A histidine, able to both hydrogen-bond and pack with its ring, sits among leucines, phenylalanines and a methionine in the binding site of this target, a eukaryotic peptidyl-prolyl cis-trans isomerase. The binder is a nanobody, numbered sequentially along its chain rather than by an antibody scheme.

Target sequence: MFGPTATASHVLVKDRARAEALKAEIEADVAGGAPLRAKFARVAEQHSTCPSAKKGGELGAFKPGQMVKEFDAVVFSGEIGAVLGPVDTQFGSHLILVTDREEAKK

Starting nanobody: QVQLQESGGGLVQAGGSLRLSCAASGRTFSIYIMGWFRQAPGKEREFVTAISRSGGTTNYADSVKGRFTISRDNAKNTAYLQMNSLKPEDTAVYYCAGIESKNTDDFVGRPYWGQGTQVTVSS

Modelled complex:
């Protein structure tokens, strides 16, 4: 039996206050009509400290257990198409956008 | 697991340069994303720079961009931080970090930390 998979992007910044400010910026622009995925990707390109910043924060597809526990929990339970987080890890604070999630194949 | 040991820290005058090394043992170095973090007195540890497993992608904190260069030599199991144009605000303990990653070069996996090396920049 194959387990579930998720496809997500993220933004990693130095602390929670920075992440909260970026989340508010994204949500305000989306409320004003900006496309969520494009705005999230731009924020990742401009602010994320991870290598994926250069590709809009894209992490690709992964299974439960491949990421740190706090990140994993949010990705596999969170609302698809919403800005999730901030999620704190040892490297800072993450915003997460889940773009797809497939349940386990039966 | 991987063991990491930093070296190359010390006292340097402002405007000077230092090269830090991070030697890895215990596990294959090439499976790790490598990063450098620092902690100044009275501050929280902060991100400085990271380099992907192959060395093809780098990222730098704004405060060090243009002055610091991360590199790695997978054949020697070593990552490096070349620090140029040092400022007193760069004074900190510098930590090497290794992150095992399977599907991505991002900082989303469990970190393995080195012991740290002191860098002191005098005016």
């Amino acid at each position: 039996m194959f387990g579930p998979t998720a496809t997500a992007s993220h933004v990693l910044v130095k602390d929670r206050a920075r992440a909260e400010a970026l989340k508010a910026e994204i949500e305000a622009d989306v409320a004003g009509g900006a496309p969520l995925r494009a705005k999230f990707a731009r924020v990742a390109e401009q602010h994320s400290t991870c290598p994926s910043a250069k590709k809009g924060g894209e992490l690709g597809a992964f299974k439960p257990g491949q990421m740190v526990k706090e990140f994993d929990a949010v990705v596999f339970s969170g609302e698809i198409g919403a800005v999730l987080g901030p999620v704190d890890t040892q490297f800072g604070s993450h915003l997460i956008l889940v773009t797809d999630r497939e349940e386990a194949k039966k | 697991q991987v063991q990491l040991q930093e070296s190359g820290g010390g006292l340097v005058q402002a405007g000077g340069s230092l090269r830090l090394s991070c030697a890895a043992s215990g596990r294959t170095f090439s499976i790790y994303i490598m990063g450098w973090f620092r902690q100044a007195p009275g501050k929280e540890r902060e991100f400085v720079t990271a380099i992907s497993r192959s060395g093809g992608t780098t990222n730098y904190a704004d405060s060090v961009k243009g002055r610091f260069t991360i590199s790695r030599d997978n054949a020697k199991n070593t990552a490096y931080l070349q620090m140029n144009s040092l400022k007193p605000e760069d004074t900190a303990v510098y930590y090497c970090a290794g992150i095992e990653s399977k599907n991505t070069d991002d900082f989303v996996g469990r970190p393995y930390w080195g012991q740290g090396t002191q860098v002191t920049v005098s005016s």

Every structure and verdict on binding here is predicted, and none is measured. Each design is built on and compared with the current lead, initially the starting nanobody.

The first design is Asn59Asp/Phe107Tyr/Pro111Val. In CDR2, Asn59 hydrogen-bonds to the backbone of target Thr49; in CDR3, Phe107 lies against target Leu12, Cys50 and Phe91, and Pro111 against target Gln90. The design ranks about level and is not kept. Tyr107 holds the same partners, suggesting room for a hydroxyl, while Asp59 loses the hydrogen bond and Val111 shifts to target Phe91.

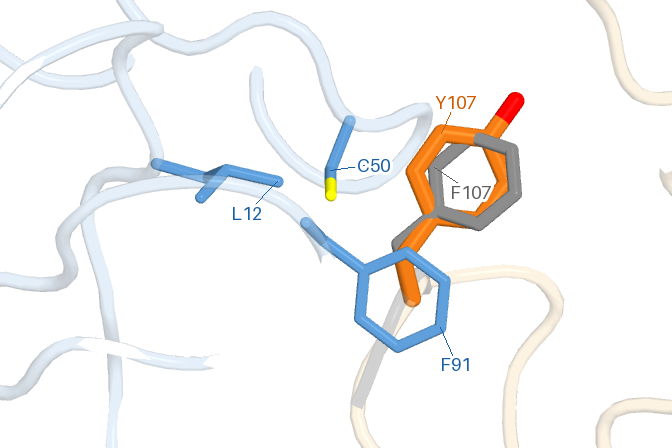
Phe107Tyr, with the old side chain gray, the new one orange, and target Leu12, Cys50 and Phe91 blue. Each close-up shows one of several predicted models, with close polar atoms joined by dashes; a bond that most other predictions lack is treated as absent in the text.

Asn59Asp/Thr104Asn/Val108Leu also alters Thr104, which rests on target Leu59, and Val108, which meets target Met67 and Phe71 and pairs its backbone with target Val68. It ranks lower. Leu108 keeps those contacts and adds target His10, Leu59 and His94, but Asp59 and Asn104 only graze the target. Their losses may outweigh the extra packing, or leucine may crowd the site.

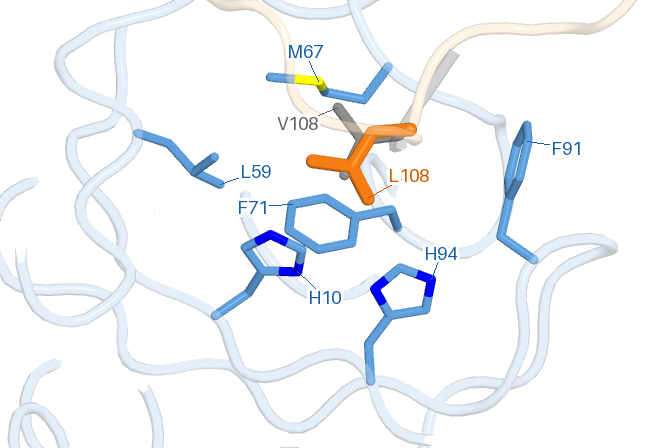
Val108Leu among target His10, Leu59, Met67, Phe71 and His94.

Thr57Tyr/Asn103Asp/Val108Asp changes the same valine, a threonine lying on target Pro51, and an asparagine skimming target Ala61 and Gln66. It comes out far behind in the prediction, with no reliable bound arrangement. A charge beside the nonpolar target Met67 and Phe71 is a plausible cause, though not an isolated one.

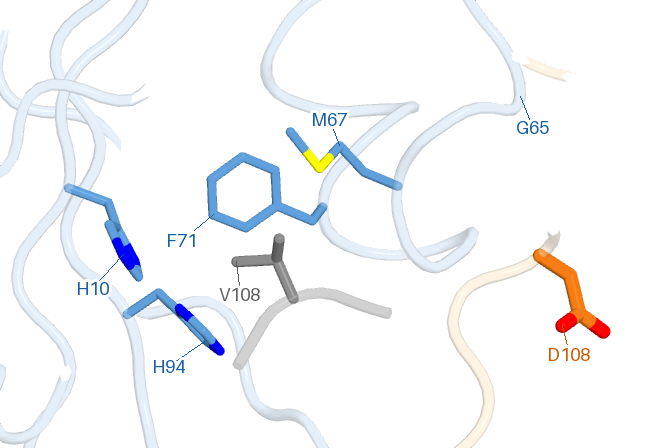
Val108Asp laid onto the earlier pose, near target His10, Met67, Phe71 and His94.

Thr104Lys/Phe107Ile/Pro111Tyr replaces residues touching target Leu59, Phe91 and Gln90, respectively. It is predicted to weaken binding greatly, and the nanobody cannot be placed with confidence. Branched isoleucine may fill the flat ring's space poorly, or the two larger side chains may not fit.

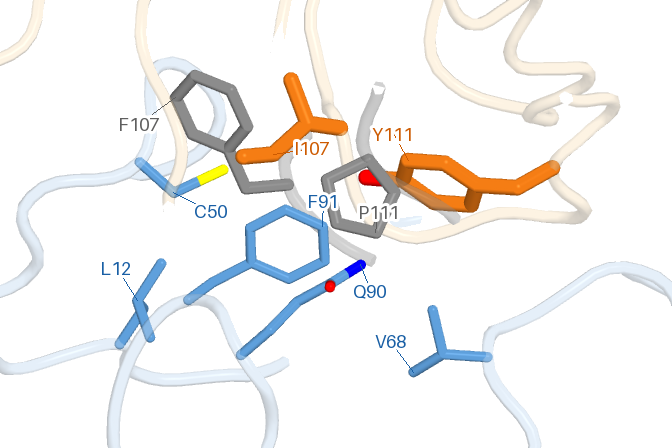
Phe107Ile and Pro111Tyr with target Leu12, Cys50, Gln90 and Phe91.

In Asn103Arg/Asp105Val, the loosely engaged Asn103 changes along with Asp105, which leans on target Pro51. This design ranks far lower. No dependable complex emerges to explain why, although both mutations make the loop more positive and could alter its shape.

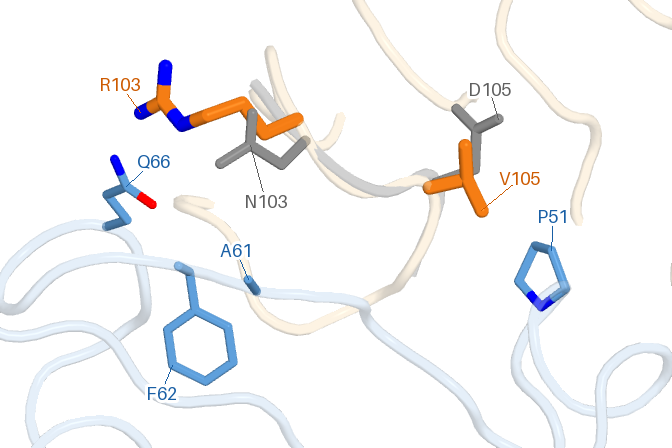
Asn103Arg and Asp105Val with target Pro51, Ala61, Phe62 and Gln66.

Asp105Trp/Asp106Val/Pro111Ser includes Asp106, which hydrogen-bonds to target His10 and to both the side chain and backbone of target Ser52. The design comes out behind in the prediction, its placement uncertain. Valine's side chain cannot make those bonds, which probably contributes.

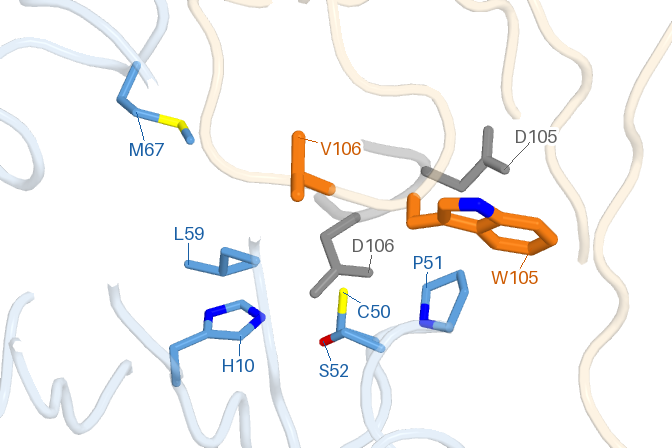
Asp106Val and Asp105Trp with target His10, Cys50, Pro51 and Ser52.

Thr58Tyr/Ile99Val enlarges a residue with no stable target contact and trims one that touches target Phe91. The ranking is essentially unchanged, so the current lead stays. Val99 still reaches target Phe91 and Tyr58 picks up target Pro51, showing that an added contact need not improve a design.

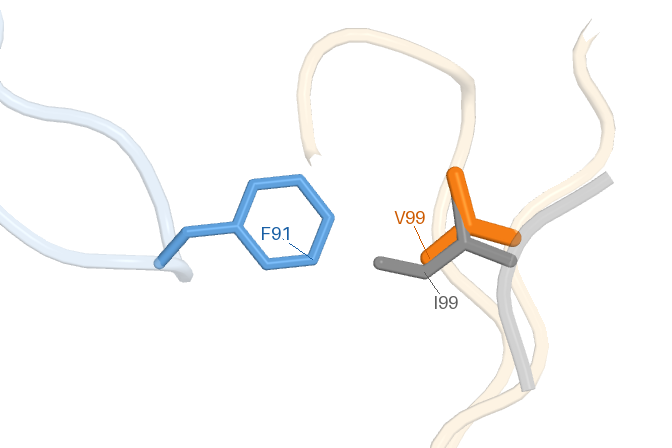
Ile99Val beside target Phe91.

Tyr32Asn/Ile33Val alters two CDR1 residues, neither in lasting contact with the target. It ranks higher and becomes the current lead. Val33 now sits against target Pro51, while Asn32 remains unengaged. The smaller side chains may let the loop settle closer to the proline ring, but neither mutation is tested alone.

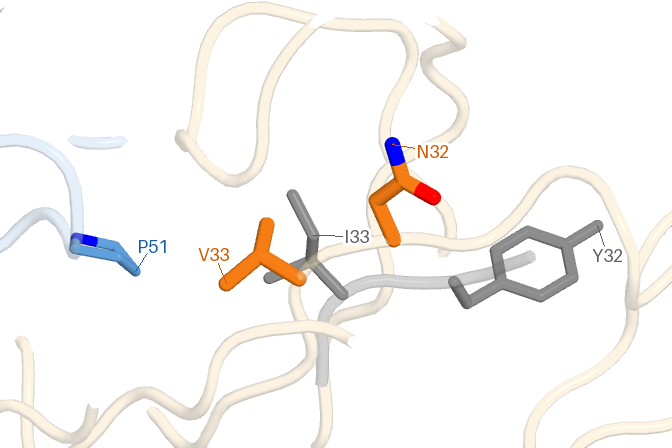
Ile33Val and Tyr32Asn with target Pro51.

Asp105Phe/Asp106Leu/Phe107Thr rewrites the CDR3 stretch facing target Pro51, His10 and Phe91. Binding is predicted to weaken sharply, and no trustworthy pose results. Removing the hydrogen-bonding carboxylate and the aromatic ring together probably costs both polar and nonpolar contact.

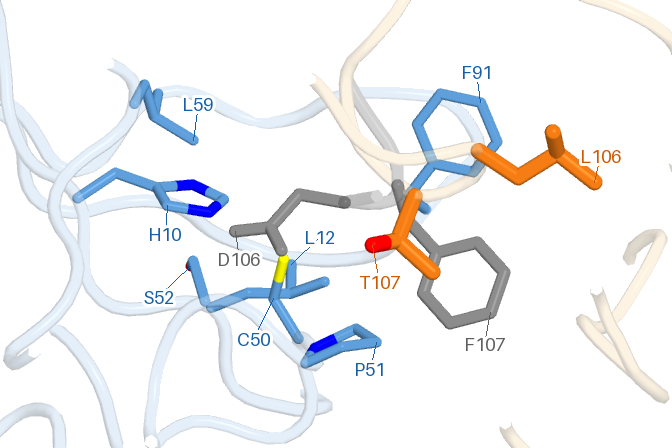
Phe107Thr and Asp106Leu with target His10, Leu12, Ser52 and Phe91.

Next is Gly56Ser/Asn59Gln/Asp105Thr. In the current lead, Gly56 brushes target Lys54, Asn59 touches target Thr49 and bonds to the backbone of target Cys50, and Asp105 meets target Pro51. The design comes out ahead in the prediction, and all three mutations carry forward. Gln59 bonds to the backbone of target Thr49 and, like Phe107, now contacts target Pro51. Ser56 and Thr105 have little or no contact, and binder Val33, Phe47 and Thr57 each lose a partner, so the source of the gain is unclear.

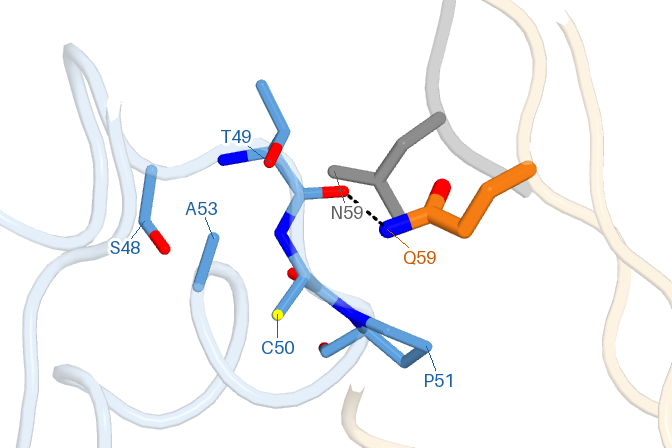
Asn59Gln beside target Thr49, Cys50 and Pro51.

Phe29Ser/Val33Gly shrinks two CDR1 residues that have no steady target partner in this lead. It ranks far lower. The new residues stay unengaged, but contacts shift elsewhere: Gln59 loses its bond to target Thr49, while Asn103 gains one to the backbone of target Ala61. The effect may be indirect, since hydrophobic side chains often support a loop from within.

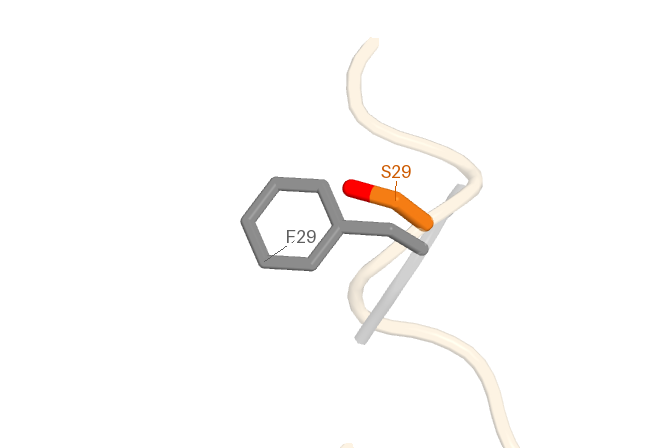
Phe29Ser, with the earlier binder laid onto the variant's pose and no target residue close enough to draw.

Gln59Thr/Ile99Val/Thr105Asp changes the glutamine bonded to target Thr49, the isoleucine on target Phe91 and the threonine grazing target Pro51. It is predicted to strengthen binding and becomes the current lead. Thr59 keeps the backbone hydrogen bond and also nestles against target Thr49, while binder Val33, Phe47 and Thr57 regain target Pro51, Thr49 and Lys54, respectively. Val99 and Asp105 have the same partners as their predecessors. The shorter Thr59 may seat this face more closely, though the three mutations share the credit.

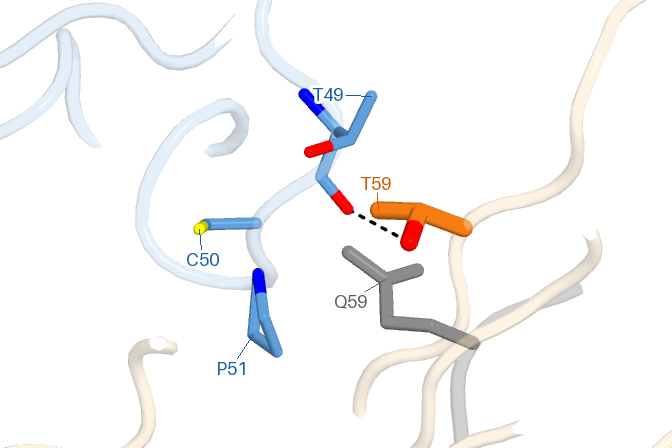
Gln59Thr beside target Thr49, Cys50 and Pro51.

Asp106Ile/Gly109Ser/Pro111Phe replaces the aspartate bonded to target His10 and Ser52, a glycine skirting target Met67 and Val68, and the proline on target Gln90 and Phe91. It falls far behind in the prediction and has no convincing pose. Lost hydrogen bonds and added bulk are both plausible causes.

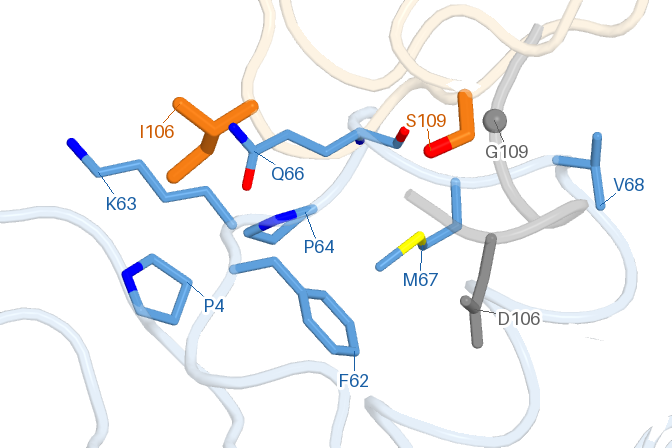
Asp106Ile and Gly109Ser laid onto the earlier pose, with target Phe62, Gln66, Met67 and Val68.

Thr104Asn/Asp106Phe changes that aspartate along with Thr104, which now rests on target Met67. The pair ranks far lower. Phe106 lies against target Cys50, Ser52 and Leu59 but loses the hydrogen bonds and target His10, and Asn104 has no stable contact. Packing alone seems a poor substitute for polar pairing here.

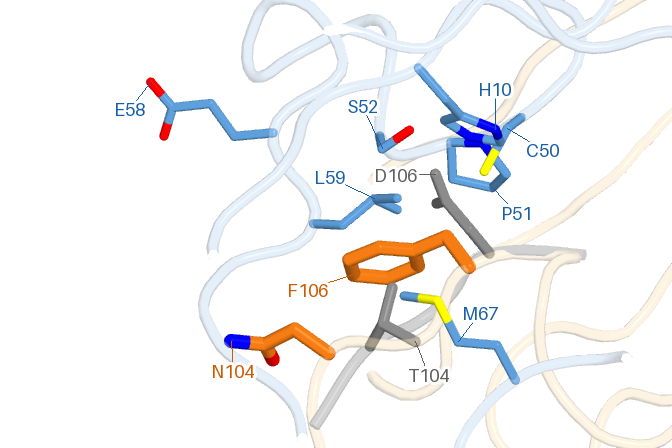
Asp106Phe and Thr104Asn with target His10, Ser52, Leu59 and Met67.

In Ser52Ile/Thr57Val/Phe107Met, the binder's own Ser52 starts on target Pro51, Thr57 on target Pro51 and Lys54, and Phe107 on target Leu12, Cys50 and Phe91. The design is predicted to weaken binding. All three replacements keep their partners, but Val33 leaves target Pro51 and Asp106 loses its packing against target His10, hinting at a subtly poorer fit.

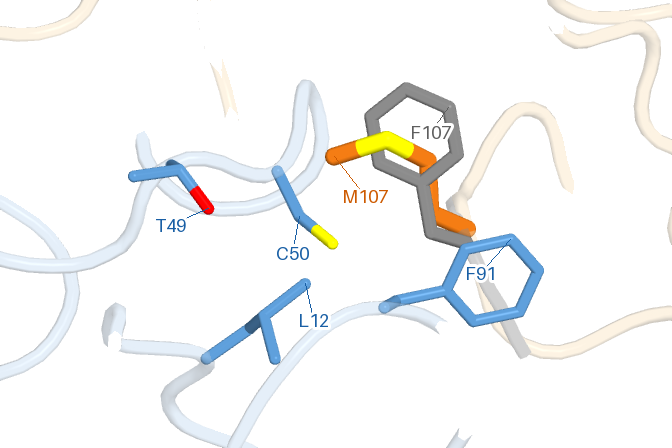
Phe107Met among target Leu12, Thr49, Cys50 and Phe91.

Thr57Asp/Gly109Val alters the same threonine and the glycine passing target Gln66, Met67 and Val68. It ranks far lower, with no credible bound geometry. Aspartate might have paired with target Lys54, but any benefit is hidden; perhaps the CDR3 loop needs glycine's small size or backbone freedom.

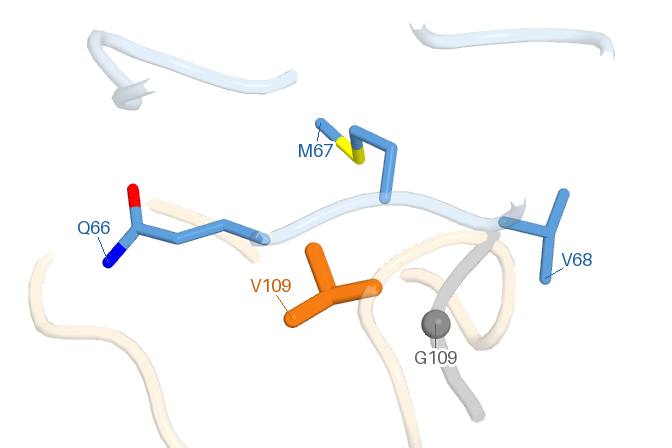
Gly109Val beside target Gln66, Met67 and Val68.

Val33Thr/Thr59Asn/Asn103Phe changes the valine on target Pro51, the threonine on target Thr49 and the asparagine near target Gln66. It comes out far behind in the prediction. Asn59 bonds to the backbones of target Thr49 and Cys50, and Phe103 meets target Gln66, but binder positions 33 and 59 lose their close packing, which may matter more.

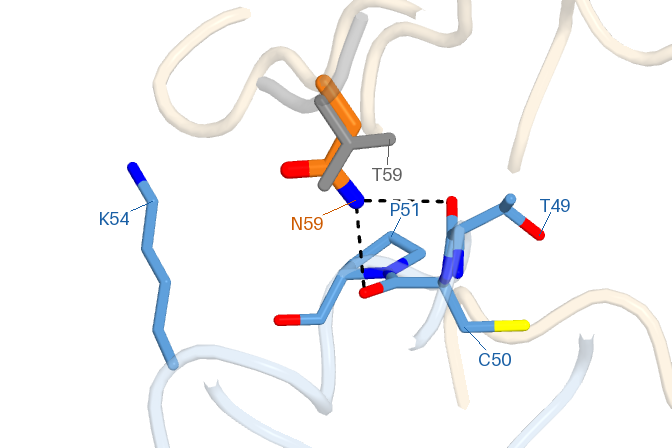
Thr59Asn with target Thr49, Cys50, Pro51 and Lys54.

Thr59Gly/Thr104Arg/Phe107Thr replaces side chains touching target Thr49, Met67 and Phe91, respectively. It is predicted to weaken binding severely, leaving the complex unresolved. Two packing side chains shrink and a long cation arrives by a nonpolar surface, any of which could be responsible.

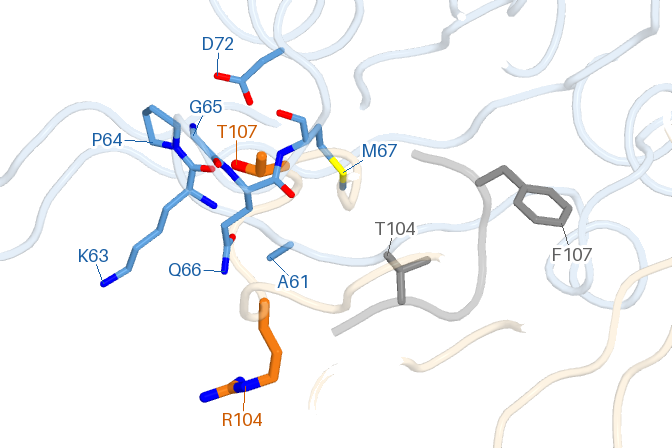
Phe107Thr and Thr104Arg laid onto the earlier pose, with target Ala61, Gln66, Met67 and Asp72.

Ser52Gly/Thr104Ile/Asp106Glu changes the binder serine on target Pro51, the threonine on target Met67 and the aspartate bonded to target His10 and Ser52. It ranks far lower. Glu106 preserves the aspartate's contacts and Ile104 adds target Phe62, but Gly52 scarcely reaches target Pro51, and binder Thr57 and Trp113 lose packing with target Lys54 and Gln90. The longer acid may displace the nanobody, or glycine may loosen CDR2.

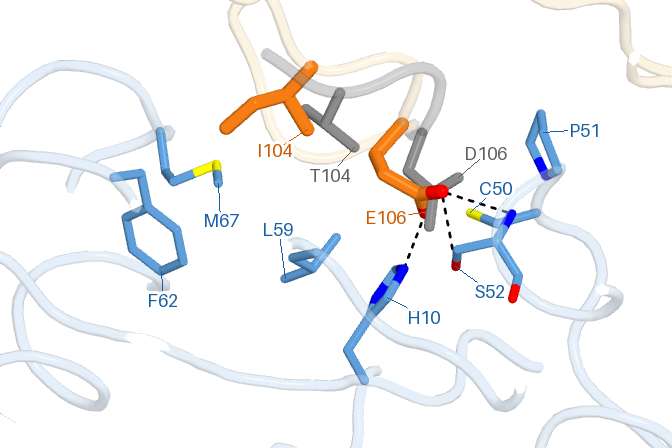
Asp106Glu and Thr104Ile with target His10, Ser52, Phe62 and Met67.

The best design overall is the lead produced by Gln59Thr/Ile99Val/Thr105Asp. With Asp105 restored, it differs from the start by Tyr32Asn/Ile33Val/Gly56Ser/Asn59Thr/Ile99Val. It ranks far higher than the starting nanobody, and its interface is predicted with confidence.

Final sequence: QVQLQESGGGLVQAGGSLRLSCAASGRTFSINVMGWFRQAPGKEREFVTAISRSGSTTTYADSVKGRFTISRDNAKNTAYLQMNSLKPEDTAVYYCAGVESKNTDDFVGRPYWGQGTQVTVSS

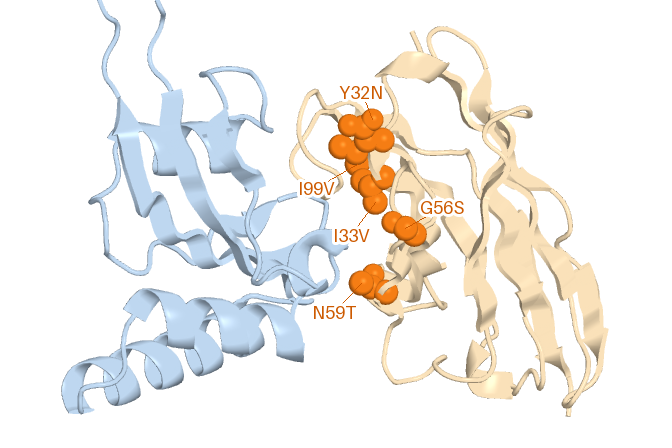
The final complex, with the target pale blue, the binder pale orange and side chains that differ from the start as orange spheres.

Against this target, the predictions favor keeping the CDR3 core. That means an aspartate at 106 to hydrogen-bond with target His10 and Ser52, an aromatic ring at 107 against target Leu12, Cys50 and Phe91, and a compact hydrophobic residue at 108 against target Met67 and Phe71, its backbone paired with target Val68. Binder Phe37, Val99, Pro111 and Trp113 complete the cover over target Phe91, with the latter two also meeting target Gln90.

The predicted gains come with changes around that core, and the best design presents small side chains to the target loop from Thr49 to Lys54. Binder Val33, Ser52 and Thr57 surround target Pro51, and binder Thr59 combines packing with a hydrogen bond to the target backbone.

The predictions disfavor designs that replace binder Asp106, even with glutamate, remove the ring at 107, put a charge at 104 or 108, enlarge Gly109, or strip CDR1 of Phe29 and Val33. Every design that alters binder Asn103 or Thr104 also ranks lower. Because these mutations all come in combinations, each is a warning about a position rather than proof of a single cause.